# A nanobody interface on the adapter protein ClpS

The site addressed here on ClpS, the ATP-dependent Clp protease adapter from Aphanothecaceae, poses a problem of mixed chemistry. Methionines and valines on its helices lie beside a loop rich in aspartate and asparagine, so a binder must cover nonpolar surface while offering partners to the polar groups it shields from water.

Target sequence: MTTEVIEKRSTSSATVRKPAPRYRVLLHNDDFNSMEYVVQTLMQTVAGMTQPQAVDIMMEAHTNGTALVITCALEHAEFYCETLKNHGLTSSIEPDE

Starting nanobody (VHH): QVQLVESGGGLVQAGGSLRLSCAASGITSRIEFMGWYRQAPGKERELVAGIIISTGITYYADSVKGRFTISRDNAKNTVYLQMNSLKPEDTAVYYCAAAFNWRIGPSYWGQGTQVTVSS

All structures, and all verdicts on whether a substitution helps, hurts or leaves binding unchanged, come from computation rather than experiment. Residues are numbered sequentially along each chain, not by an antibody scheme. Each step modifies the running best, initially the starting design, and is compared with it.

## CDR1 and the helix around target M35

Step 1 changes E to Y at binder position 32, and predicted affinity falls sharply. The glutamate lies against target S34 and M35 and hydrogen-bonds to the backbone of M35 and E36. The variant cannot be placed reliably, perhaps because a bulky ring cannot reproduce a carboxylate's fit to the exposed NH groups at the start of a helix.

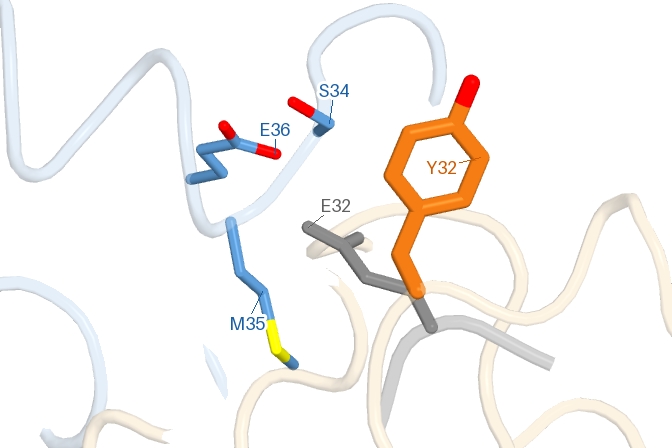
E to Y at position 32 near target S34, M35 and E36, with the old side chain gray, the new one orange and target residues blue. In every panel, a dashed line is a polar contact in that particular model; a bond that most other predictions lack is treated as absent in the text.

Step 2 combines E to Y at position 32, R to E at 103 and I to S at 104, and is strongly disfavored by the calculation. No dependable pose emerges. Originally, R103 rests on target D31 and I104 on target G65. A glutamate beside D31 could be repelled, but the tyrosine alone suffices for a large predicted loss.

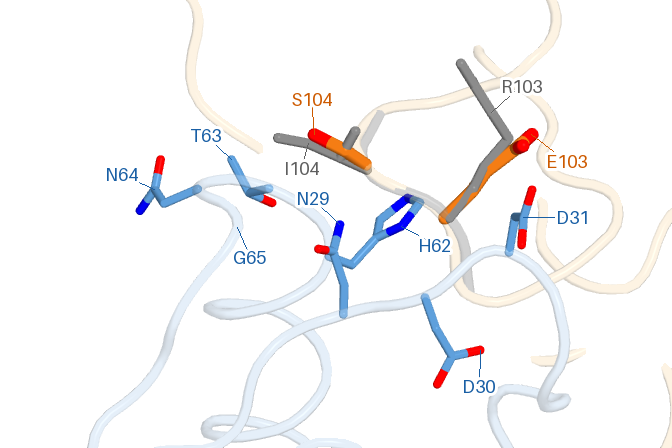
R to E at position 103 and I to S at 104, with target D30, D31, H62 and G65.

Step 3, F to L at position 33 with T to V at 55, is expected to enhance affinity and becomes the running best. Leucine keeps the phenylalanine's contacts with target M35 and M59, and valine keeps the threonine's contact with target E36. Binder W102 trades a backbone hydrogen bond with target N33 for one with N29, and I104 gains contact with target N64. Aliphatic side chains may fit these surfaces better, though neither substitution is tested alone.

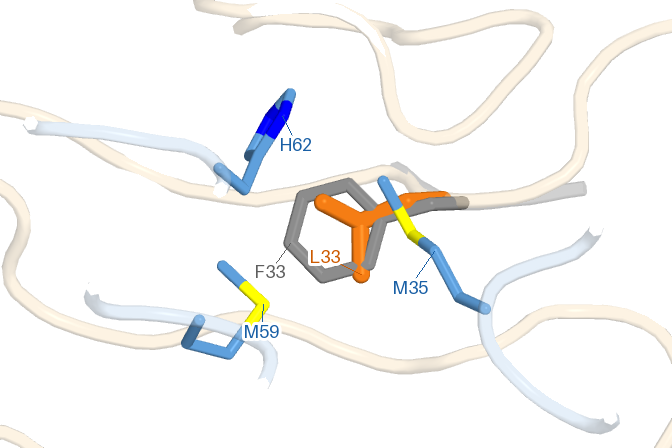
F to L at position 33, with target M35, M59 and H62.

## CDR2 and CDR3 along the helix and acidic loop

Step 4 introduces Y to I at position 59 and I to E at 104. By the model, this variant is much less likely to bind, and its placement is uncertain. The tyrosine had covered target V55, D56 and M59, while the isoleucine at 104 met target T63 and N64. Either the lost ring or the new charge could be responsible.

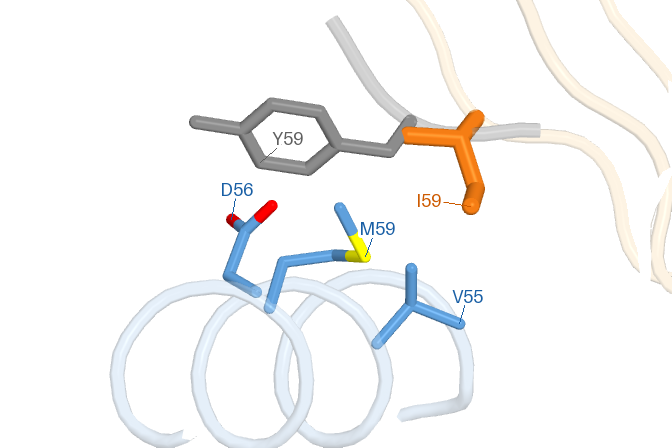
Y to I at position 59, with target V55, D56 and M59.

Step 5 changes E to L at position 32, W to L at 102 and R to Q at 103, a combination predicted to destabilize the complex severely. No trustworthy arrangement is found. The tryptophan had occupied a pocket that includes target L27, M35, V38, M58, A61 and H62, hydrogen-bonding to the M58 backbone. Leucine is smaller and lacks that donor, although the simultaneous loss of the E32 carboxylate and R103 charge prevents attribution.

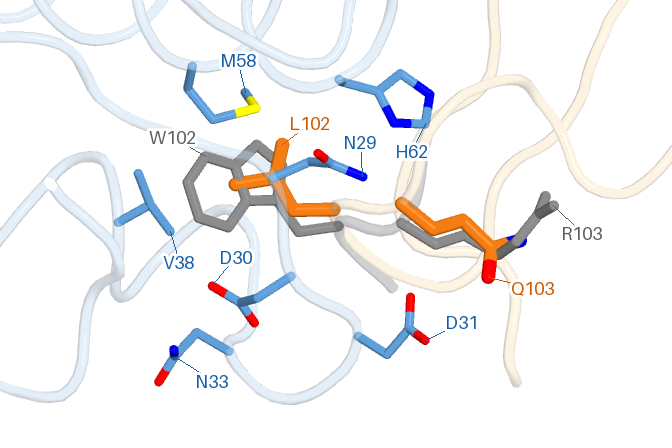
W to L at position 102 and R to Q at 103, with target D30, D31, V38, M58 and H62.

In step 6, N to S at position 101, predicted affinity rises, and the serine is carried forward. Asparagine had pressed against target D31 and bonded to its backbone, whereas serine hydrogen-bonds to the aspartate itself. A short hydroxyl side chain plausibly suits this acidic edge. The gain comes despite binder E32 losing its bond to target E36, and W102 its contact with target N33.

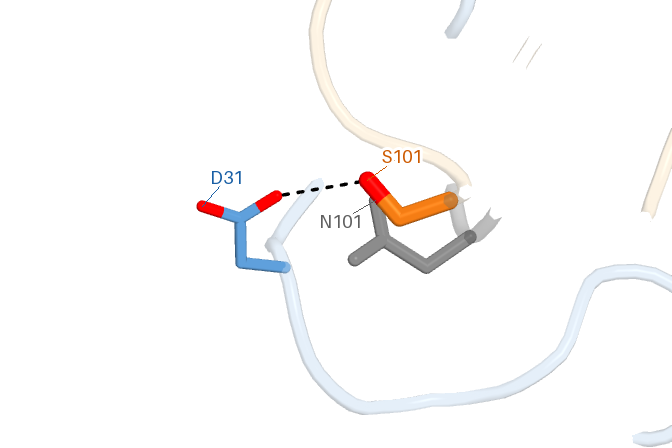
N to S at position 101, with target D31.

Step 7, Y to G at position 59, is expected to reduce affinity greatly. Glycine only grazes target V55, D56 and M59, and binder L33 also loses touch with M59. Binder D62 now sits near the like-charged target D56. A new hydrogen bond from binder Y37 to target T63 apparently cannot make up for the uncovered helix.

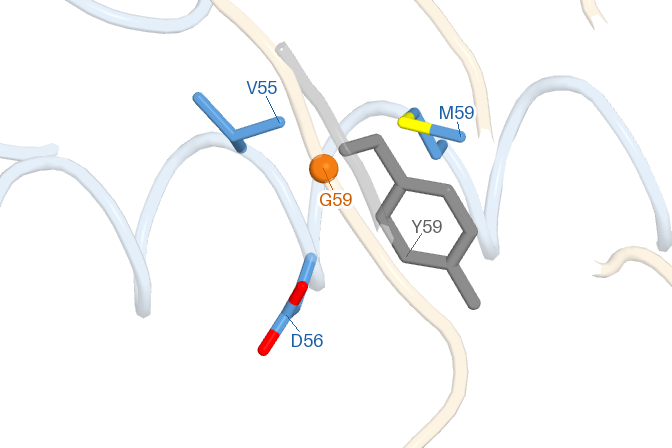
Y to G at position 59, with target V55, D56 and M59.

## CDR3 around target H62

Step 8 pairs W to F at position 102 with R to F at 103, and the calculation disfavors it. F102 retains most pocket contacts but loses target H28 and the hydrogen bonds to N29 and M58. F103 preserves the arginine's backbone bonds to target D30 and H62, without its positive charge. A salt bridge between binder K65 and target D56 also disappears. The missing indole NH is one plausible contributor.

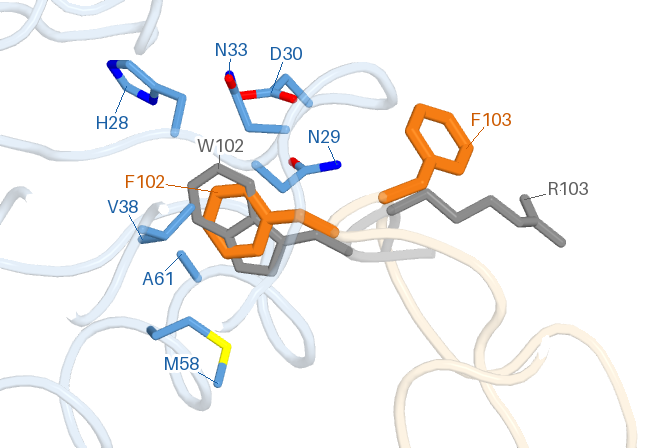
W to F at position 102 and R to F at 103, with target H28, N29, D30, V38 and M58.

Step 9, A to S at position 99, leaves predicted affinity essentially unchanged and is not retained. Alanine scarcely reaches target M35 and H62, while serine hydrogen-bonds to H62. That bond may only repay the cost of taking the hydroxyl out of water.

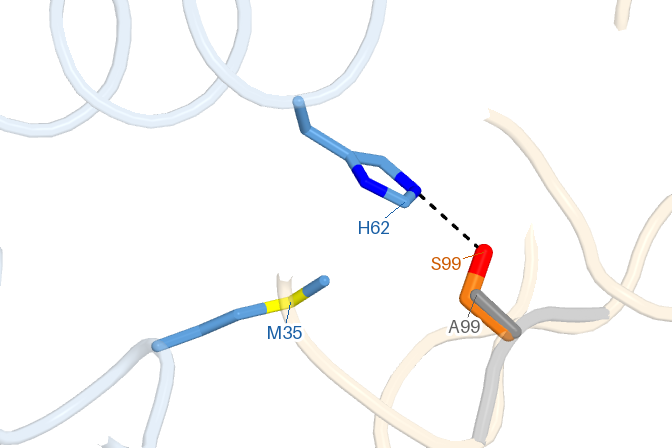
A to S at position 99, with target M35 and H62.

Step 10 combines A to S at position 99, F to L at 100 and I to D at 104. It is predicted to stabilize the complex and becomes the running best. S99 again bonds to target H62, and neither residue at 100 makes lasting target contact. D104 replaces the isoleucine's packing on target T63 and N64 with a backbone hydrogen bond to H62.

Elsewhere, binder R103 gains packing on target D30 but loses its backbone bond to H62, and the binder's W102 bond to N29 and K65 salt bridge are lost. Since serine alone was neutral, position 100, position 104 or the combination probably matters, perhaps by adjusting the loop's shape.

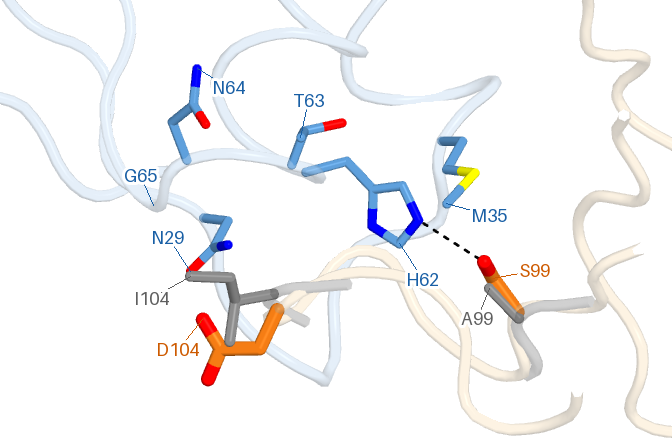
I to D at position 104 and A to S at 99, with target H62, T63 and N64.

Step 11 makes S to Y at position 101, W to Q at 102 and R to M at 103. Predicted affinity drops steeply, and the model settles on no reliable pose. In the running best, S101 touches target D31, W102 fills the pocket and R103 forms a salt bridge with D31. Crowding, a polar amide in a largely nonpolar pocket and the lost charge could each contribute.

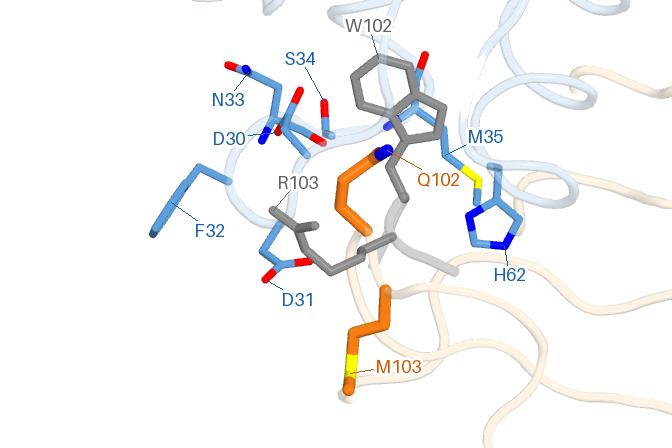
W to Q at position 102 and R to M at 103, with target D30, D31, M35 and H62.

## The CDR2 face and its neighbors

With L to I at position 33 and Y to E at 59, step 12 is far less likely to bind, by the model. Its binding geometry is unresolved. Both original residues touch target M59. Isoleucine branches closer to the backbone than leucine, and glutamate replaces a ring with negative charge near target D56, but the two effects cannot be separated.

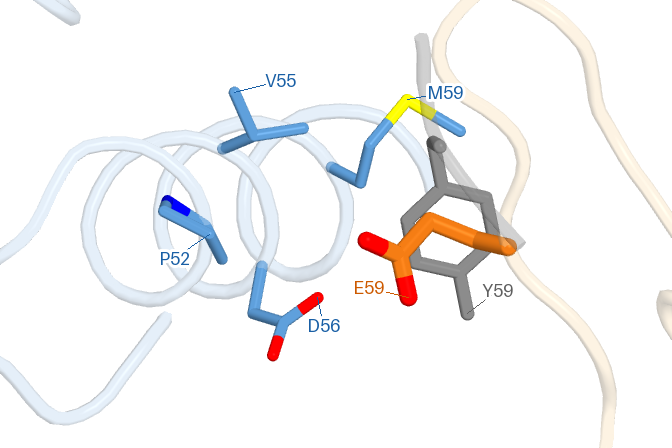
Y to E at position 59, with target V55, D56 and M59.

Step 13 changes I to P at position 57, T to L at 58 and W to F at 102, and is expected to reduce affinity substantially. Proline gives up the isoleucine's contact with target Q51, while position 58 remains marginal to target V55. F102 again loses target H28 and the M58 hydrogen bond, and binder R103 stops packing on target D30. The larger penalty than in step 8 may reflect proline distorting CDR2, though the variants differ in several ways.

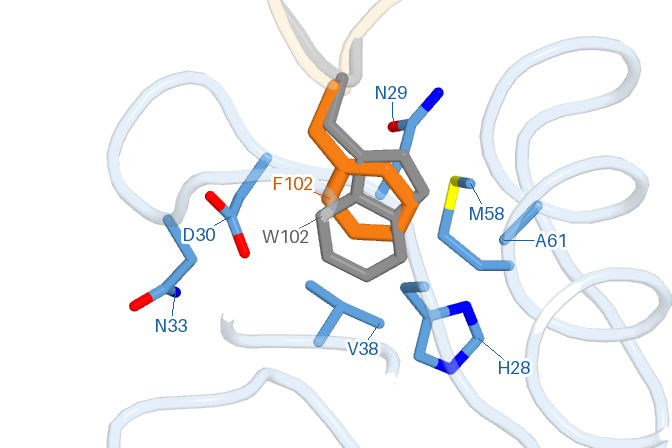
W to F at position 102, with target H28, N29, V38, M58 and A61.

Step 14, Y to A at position 59, is predicted to destabilize the complex. Alanine brushes target V55 and M59 and no longer reaches D56, although binder I52 gains contact with target M58. Together with the larger penalty for glycine, this suggests that the position needs enough bulk to cover the helix.

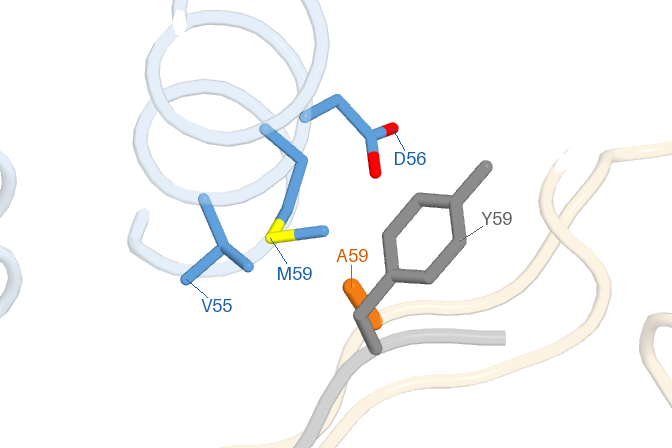
Y to A at position 59, with target V55, D56 and M59.

In step 15, V to Y at binder position 55, predicted affinity falls. Both side chains rest on target E36, so the contacts do not explain the loss. The site may simply prefer a compact residue.

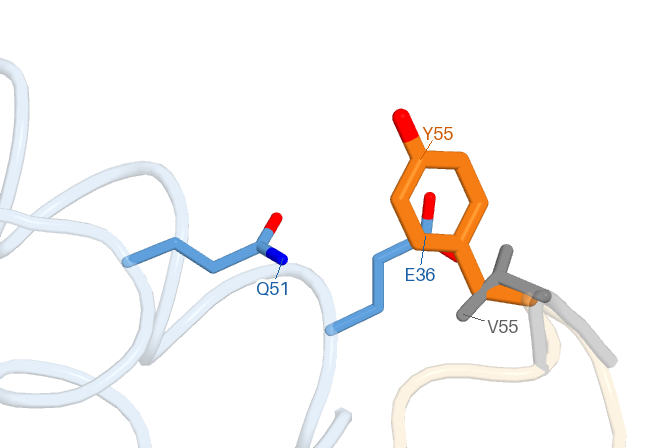
V to Y at position 55, with target E36 and Q51.

Step 16 combines I to L at position 57, S to V at 101 and W to G at 102, and the calculation disfavors it heavily. The variant has no convincing pose. The replaced residues had contacted target Q51, D31 and the pocket, respectively. Removing the entire indole is the likeliest cause, although it is not isolated.

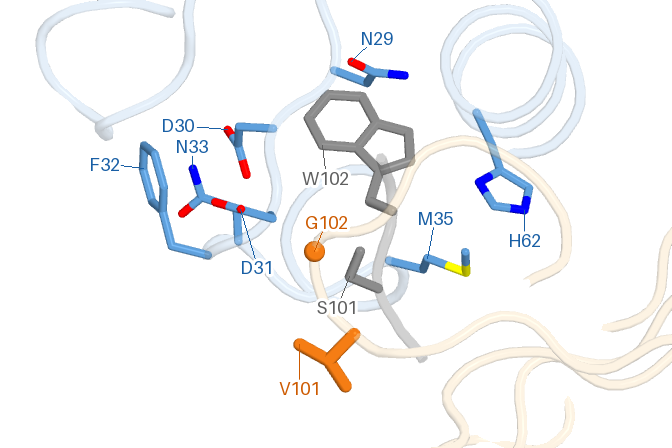
W to G at position 102 and S to V at 101, laid onto the earlier design's pose with target D31, M35 and H62.

## The resulting interface

The best design overall comes from step 10 and carries L33, V55, S99, L100, S101 and D104. It has a confidently modelled interface and is predicted to bind far better than the start.

Final sequence: QVQLVESGGGLVQAGGSLRLSCAASGITSRIELMGWYRQAPGKERELVAGIIISVGITYYADSVKGRFTISRDNAKNTVYLQMNSLKPEDTAVYYCAASLSWRDGPSYWGQGTQVTVSS

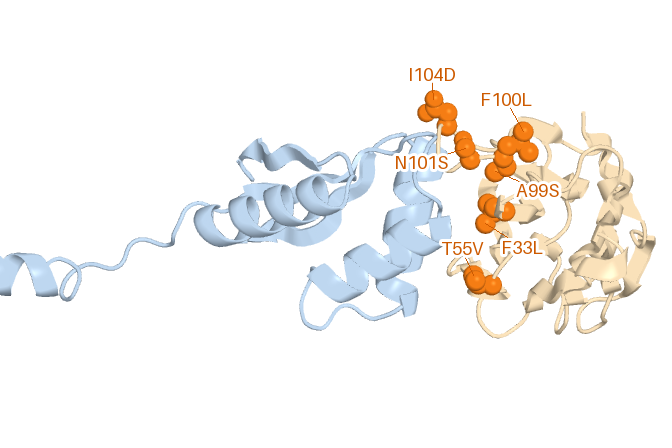
The final complex, with the target pale blue, the binder pale orange and side chains that differ from the start as orange spheres.

The predictions favor a large aromatic hydrogen-bond donor at binder position 102, filling the pocket among target M35, V38, M58 and H62. Every variant lacking this tryptophan fares worse, though each also has other substitutions. Single substitutions support glutamate at binder position 32, by the target M35 backbone, and tyrosine at 59, across target V55, D56 and M59.

Around these anchors, the favored design places a small hydroxyl at binder position 101 and a positive charge at 103 beside target D31, while the backbone of 104 and 105 bonds to target H62. Aliphatic residues at binder positions 33, 55 and 57 complete the packing. The calculations argue against tyrosine at 32 or 55, against very small residues at 59 and, less directly, against shrinking 102 or placing acids beside target D31 and D56.